# Side-chain changes in a minibinder against an NHL repeat protein

The target is an NHL repeat-containing protein from Rotaria, and the sequence used here may represent a single domain of it.

Target sequence: MDLFIDNNNAIYVSDNGNYRIQKFNGSSPIATTVAKTSPFRPTAIYVDSVGTIYSCEEAYGAMSYGRFQKYTQGNLYGTTLLGGAGKCGTALNQLCGCGGIYVDRQGLLYISDSQNHRVLLYNITAGSITLLAGTNGISGNQADQLSYPRSVYVDENQTLFVVDASNR

Starting minibinder, 79 residues: GLAGLSEGLFRIEPEIEVAGRRRRYVLAILLMGDYVVIKAKVGDRSLRFQTPAPPARTPAERRRAVERAIAAFIAELQR

Here is the predicted structure of the unmutated complex.
Amino acid sequence: MDLFIDNNNAIYVSDNGNYRIQKFNGSSPIATTVAKTSPFRPTAIYVDSVGTIYSCEEAYGAMSYGRFQKYTQGNLYGTTLLGGAGKCGTALNQLCGCGGIYVDRQGLLYISDSQNHRVLLYNITAGSITLLAGTNGISGNQADQLSYPRSVYVDENQTLFVVDASNR
Amino acid sequence: GLAGLSEGLFRIEPEIEVAGRRRRYVLAILLMGDYVVIKAKVGDRSLRFQTPAPPARTPAERRRAVERAIAAFIAELQR
């Protein structure tokens, strides 16, 4: 479950257990459903300045897999940008999990592909995907394999920090 | 005031003084079982804070956990 506060001070909630993203305006306790994510449970969210929602989502069953979704206003079912084809795999357009999102100052999205033990970099403008960390770690060019990366963070020096599933 | 948006989600927009400057913050506060997460927005900056809390099962327990977490967040801002 994740929270996001947009530039209009609306609160977005990844309502993981109910397969939806909810939006709360002002102090009203009444939510608007802005995404229906079933069968995927939303984990992490980012909302851009025009209200487009980017959501990291996971499905669990016989095999865990992930998708990275984009929801424009009024489109409850969105568009899959990565993954979501019922199988996980190691191709750059596949996800075996989707545990976290970080967006840097340049508008690049860092996505945790949790079950593939890697972090992907998605460029919204170019629509491009690259492997950023995992088998070839970023800090120091000495790669240890990541173990179930969930949270990612980039500091003011553009240094990537990855937090495993046991460290919230 | 502290506004409950659901059983485990709260909102408050306090004015907080840090280093002699008063600013309006927006706090979204989520109870996560044994800890509390606060996402805060001030100007163009976003902040994340979390602190341990005992499980809170009643509305009164949830509000107390939130109030303690807000106090801890405000104290952290002063450091």

The site consists of β-strands and adjoining loops. Target residues Leu3, Ile5, Ile11 and Phe24 provide a hydrophobic surface, accompanied by polar groups such as Asp2, Asn9 and Ser27. The binder meets this surface with strands of its own.

All structures and outcomes described here are computed from models of the interface, not measured. Each variant mutates the binder and is compared with the baseline, the best design up to that point.

1. Lys41Leu replaces a lysine that lies against target Ile5 and hydrogen-bonds to target Asn9. The variant is predicted to bind much more weakly, so the starting design remains the baseline. No reliable bound arrangement emerges. Leucine is hydrophobic enough to suit an isoleucine neighbor, which suggests that the loss lies in lysine's reach or its charged, hydrogen-bonding tip.

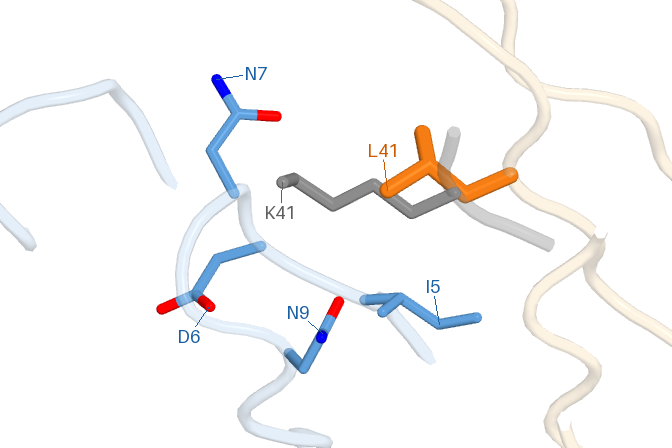
Lys41Leu near target Ile5, Asp6, Asn7 and Asn9, with the old side chain in gray, the new one in orange and target residues in blue. Here and below, any dashes link polar atoms that lie close in one sampled model; some don't hold up in repeat predictions, and the text doesn't count them.

2. Leu9His alters a residue that rests on target Leu3 and Phe24. This mutation is computed to be strongly unfavorable and is set aside. The binder can no longer be placed with confidence, plausibly because a polar imidazole ring is a poor partner for two hydrophobic side chains.

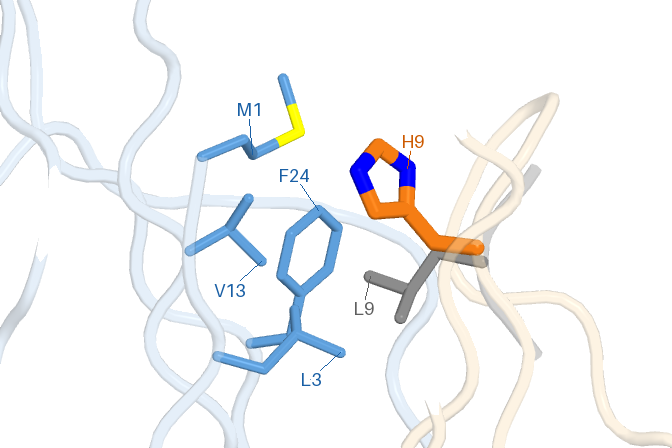
Leu9His with target Met1, Leu3, Val13 and Phe24.

3. In Arg11Leu/Tyr35Asp/Lys41Leu, the original Arg11 hydrogen-bonds to the backbone of target Asn9 and touches target Ile11 and Gly26. Tyr35 has no consistent partner, while Lys41 meets target Ile5 and Asn9. Predicted binding is far weaker, with no dependable model of the complex, and the baseline stands. Lys41Leu is very costly alone, so the result says little about the other two mutations.

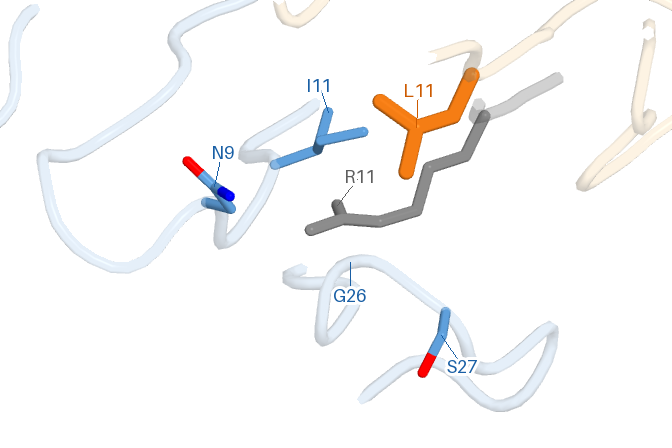
Arg11Leu beside target Asn9, Ile11, Gly26 and Ser27.

4. Leu5Trp enlarges a side chain in contact with target Phe24 and Ser27. The variant is predicted to bind more weakly and is not kept. Its position on the target is uncertain, but the rigid indole ring may be too large for the space that leucine occupies.

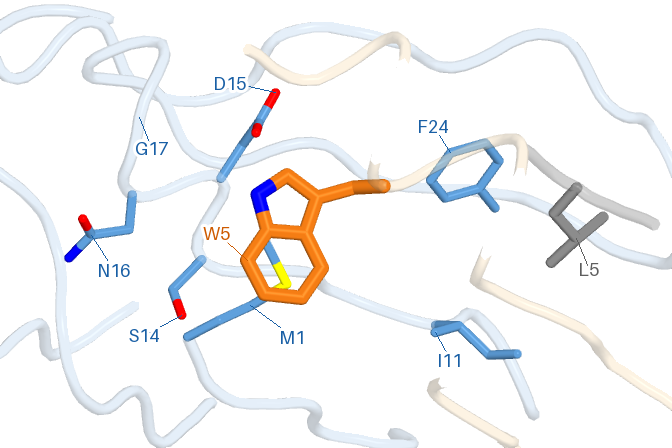
Leu5Trp, superimposed on the baseline pose, with target residues including Met1, Ile11 and Phe24.

5. Lys41Val puts a short, branched side chain in place of the lysine that reaches target Ile5 and Asn9. The change is computed to be highly unfavorable, and lysine stays. As with leucine, no trustworthy pose is found. Both results point to a need for length and a polar end at this position.

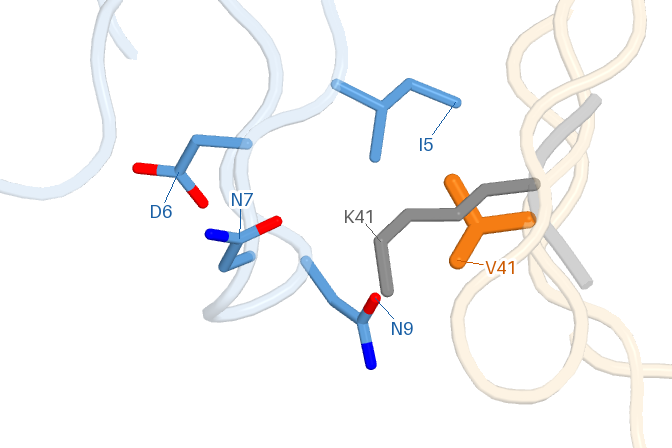
Lys41Val with target Ile5, Asp6, Asn7 and Asn9.

6. Val37Leu lengthens a strand residue that has no persistent contact with the target. This variant is predicted to bind more tightly and becomes the baseline. Leu37 now packs against target Leu3. The extra carbon probably lets the side chain span a gap and bury more of the hydrophobic surface.

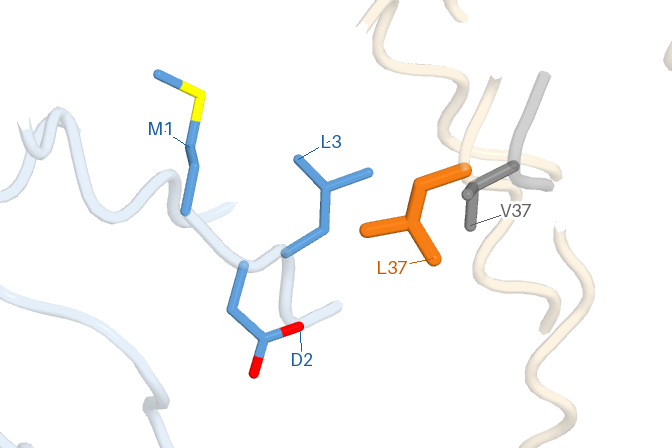
Val37Leu near target Met1, Asp2 and Leu3.

7. Ser46Arg changes a serine on the next binder strand, also without a regular target partner. The mutation is computed to be strongly favorable and is carried forward with Leu37. Arg46 lies against target Phe4 and hydrogen-bonds to target Asn7 and the backbone of target Ile5. Binder Arg11 also gains a hydrogen bond to the backbone of target Gly26. Arginine likely suits this position because it reaches much farther than serine, offering both a packing surface and several hydrogen-bond donors.

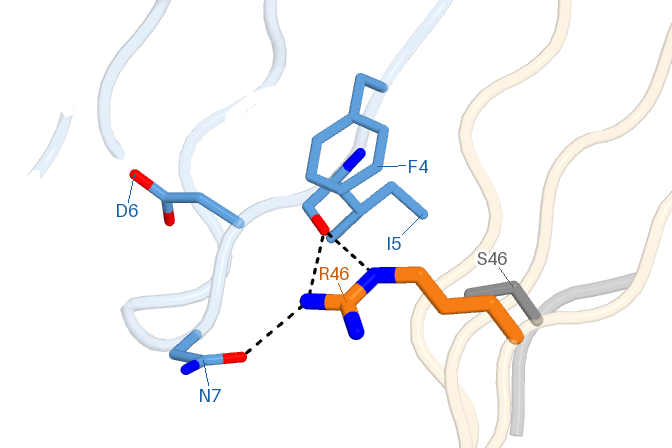
Ser46Arg alongside target Phe4, Ile5, Asp6 and Asn7.

8. Leu37Gln introduces an amide where leucine meets target Leu3. Binding is predicted to weaken, and Leu37 is retained. Gln37 only grazes target Leu3, although binder Leu9 picks up contact with that residue. Taken with the valine comparison, this suggests that position 37 needs both sufficient reach and a nonpolar end.

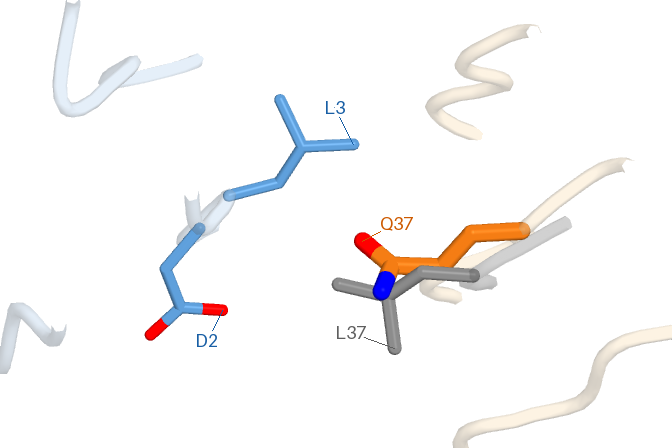
Leu37Gln next to target Asp2 and Leu3.

9. Gly4Val/Met32Val/Val66Ala changes a glycine that brushes target Pro29, a methionine that contacts target Met1, and a helix valine with no lasting target contact. The combination is computed to be favorable, and all three mutations enter the baseline. Val4 still only brushes target Pro29, and neither Val32 nor Ala66 engages the target consistently. Elsewhere, binder Ala3 gains contact with target Ser27, and binder Lys41 with target Asp6. The benefit may be indirect, since the mutated residues' own contacts do not explain it, and it cannot be assigned to any one of them.

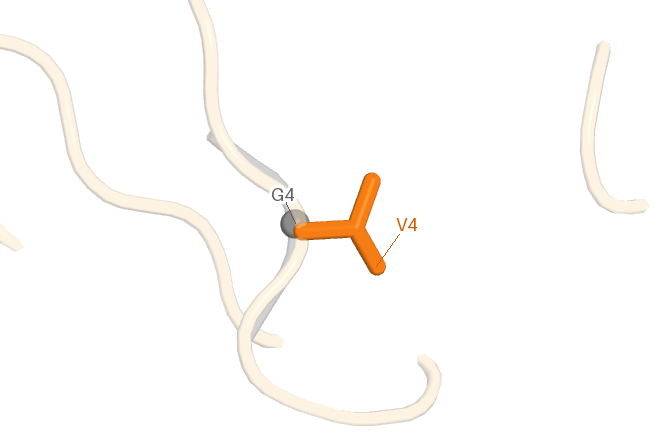
Gly4Val, with no target residue near enough to be drawn.

10. Lys39His/Ala40Leu/Lys41Gln alters three consecutive strand positions. Lys39 forms a salt bridge with target Asp2, and both touches target Leu3 and hydrogen-bonds to its backbone. Ala40 skims target Ile5, while Lys41 contacts target Ile5, Asp6, Asn7 and Asn9. The variant is predicted to bind more weakly and is dropped. In a shifted pose, His39 keeps the interactions with target Leu3 but lacks the salt bridge, and Gln41 engages only target Asn7. Other contacts rearrange, with binder Ala28 leaving target Ile5. Removing two positive charges near target aspartates is a plausible cause, although the individual effects are not separated.

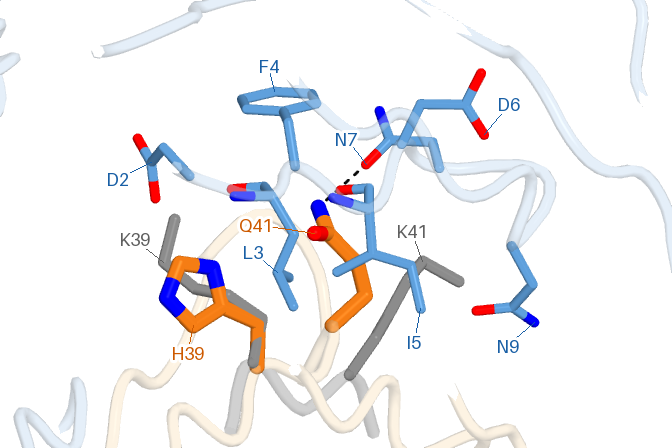
Lys41Gln and Lys39His, with the baseline binder laid onto the new pose, near target residues including Asp2, Leu3, Ile5, Asn7 and Asn9.

11. Leu9Gly removes the side chain that sits against target Phe24. The mutation is computed to be unfavorable, leaving the baseline unchanged. Gly9 makes no stable contact and the binder shifts: its Ala3 and Leu5 lose target Ser27, while Leu5 meets target Ile11. Lost hydrophobic packing is the likely cost, and glycine's flexibility may also loosen the strand.

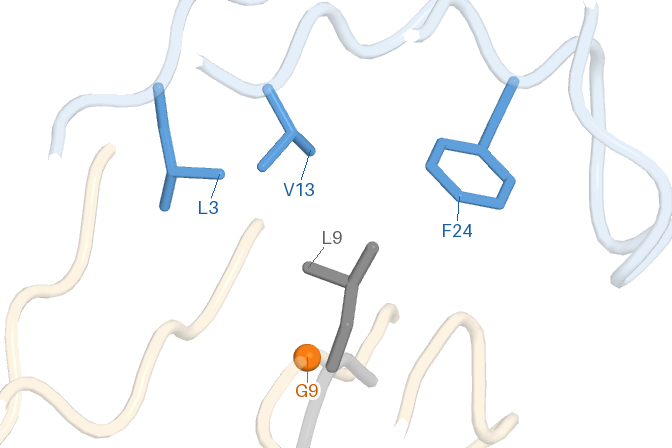
Leu9Gly with target Leu3, Val13 and Phe24.

12. Lys41Arg exchanges one basic residue for another where lysine runs along target Ile5, Asp6 and Asn7 and hydrogen-bonds to target Asn9. Predicted binding is essentially unchanged, and the baseline keeps lysine. The pose moves, but Arg41 preserves these contacts and adds a hydrogen bond to the backbone of target Asn7. Either long, positive side chain appears to serve, and an additional hydrogen bond need not bring a net gain.

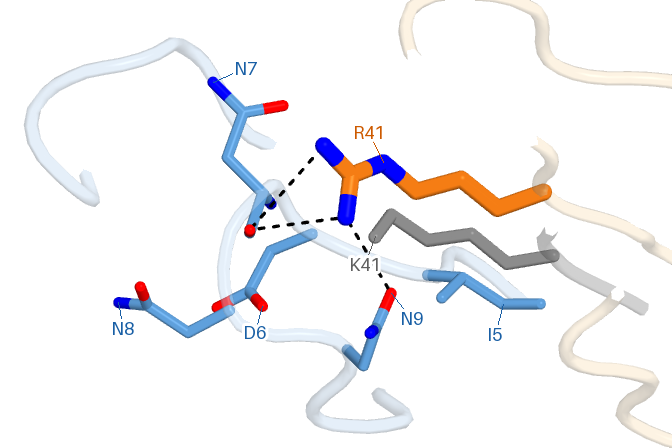
Lys41Arg among target Ile5, Asp6, Asn7, Asn8 and Asn9.

13. Arg11Asp/Val26Met/Ser46-derived Arg46Pro changes residues on three strands. Arg11 touches target Ile11 and bonds to the backbones of target Asn9 and Gly26, Val26 contacts target Ile5 and Asn9, and Arg46 engages target Phe4, Ile5 and Asn7. The variant is predicted to bind far more weakly and is discarded. The binder shifts, with Asp11 retaining only target Ile11, Met26 touching target Ile5 and Ile11, and Pro46 lacking a steady partner. Loss of both arginines' hydrogen bonds probably contributes, and proline may distort its strand, but no single cause is isolated.

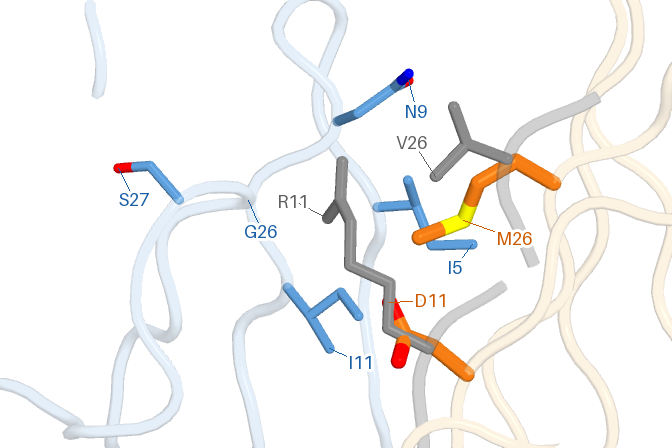
Arg11Asp and Val26Met with target Ile5, Asn9, Ile11, Gly26 and Ser27.

14. Ala28Lys replaces a methyl group lying against target Ile5 and Ile11. The computed effect is strongly unfavorable, so alanine remains. No convincing complex is obtained. A long, charged side chain would probably crowd the two isoleucines and lose hydration without finding a compensating partner.

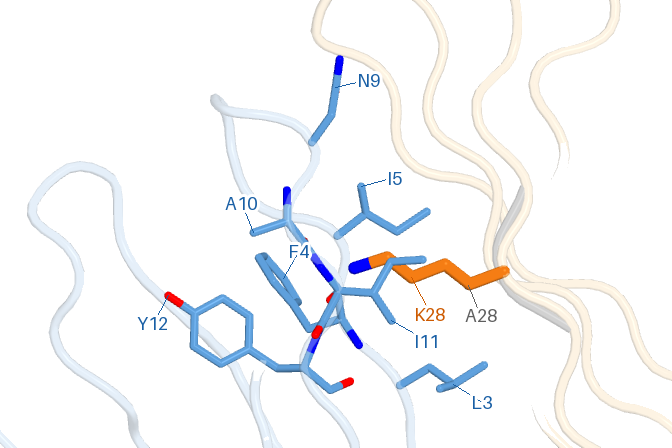
Ala28Lys, overlaid on the baseline pose, with target residues including Leu3, Ile5, Asn9 and Ile11.

15. Leu9Trp/Ala28Tyr/Lys39Glu changes the leucine on target Phe24, the alanine on target Ile5 and Ile11, and the lysine paired with target Asp2. Much weaker binding is predicted, and none of the mutations is adopted. The bound geometry is unresolved. The aromatic rings may overfill the interface and glutamate may repel target Asp2, but their shares of the loss are unknown.

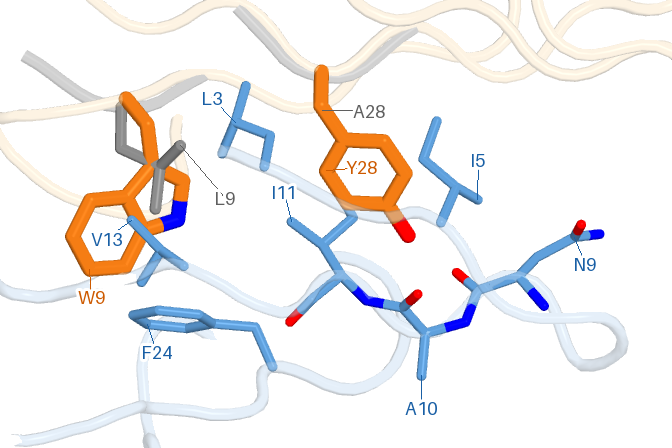
Leu9Trp and Ala28Tyr, overlaid on the baseline pose, with target residues including Leu3, Ile5, Ile11 and Phe24.

16. Ser6Ala/Pro14Ala/Val32Gln alters a serine in marginal contact with target Phe24, along with a loop proline and a strand valine that have no regular target partners. The set is computed to be roughly neutral and is not carried forward. Ala6 remains marginal and Ala14 unengaged. Gln32 hydrogen-bonds to the backbone of target Met1, while binder Arg11 loses its bond to the backbone of target Asn9, so the gain and loss may offset each other.

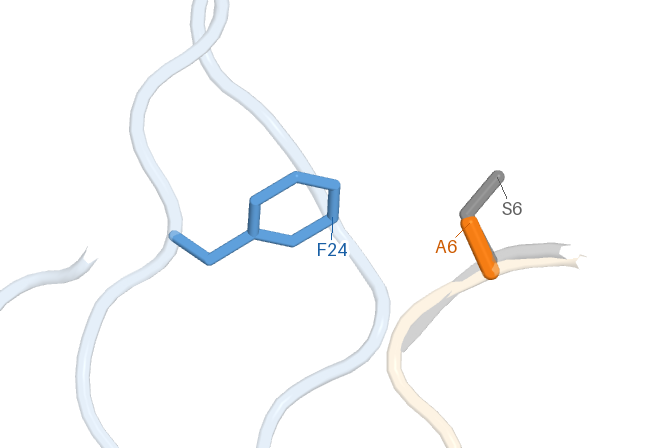
Ser6Ala beside target Phe24.

The best design overall is variant 9, which carries Gly4Val/Met32Val/Val37Leu/Ser46Arg/Val66Ala relative to the start. It is predicted to bind much more tightly than the starting design, and its interface is modelled with confidence.

Final sequence: GLAVLSEGLFRIEPEIEVAGRRRRYVLAILLVGDYVLIKAKVGDRRLRFQTPAPPARTPAERRRAAERAIAAFIAELQR

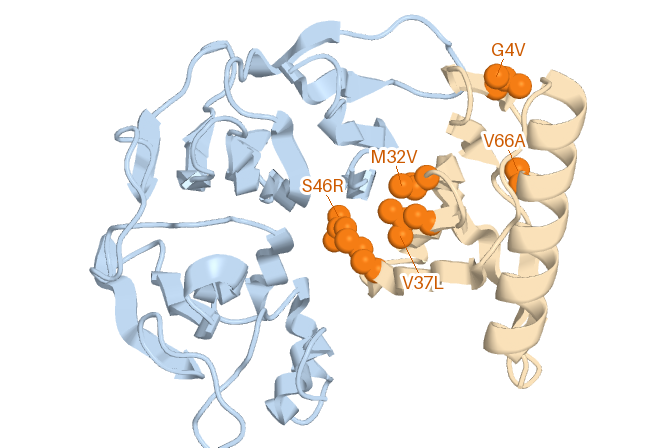
The final complex, with the target in pale blue, the binder in pale orange and side chains that differ from the start as orange spheres.

Against this target, the predictions favor a closely fitted hydrophobic center. Binder Leu5 and Leu9 cover target Phe24, Leu30 and Leu37 meet target Leu3, and Val26 and the small Ala28 lie against target Ile5, with Ala28 also touching target Ile11. At position 37, leucine is preferred to both the shorter valine and the polar glutamine.

Around this center, the predictions favor long, positively charged side chains. Arginine at binder position 46 gives the clearest single gain, and position 41 accepts lysine or arginine. Binder Arg11 bonds to the target backbone, while Lys39 and Arg48 pair with target Asp2, although none of these three is tested alone. The changes to avoid are aliphatic replacements at 41, histidine or glycine at 9, tryptophan at 5, and a large or charged residue at 28. The combined variants also caution against acidic residues at 11 or 39 and proline at 46.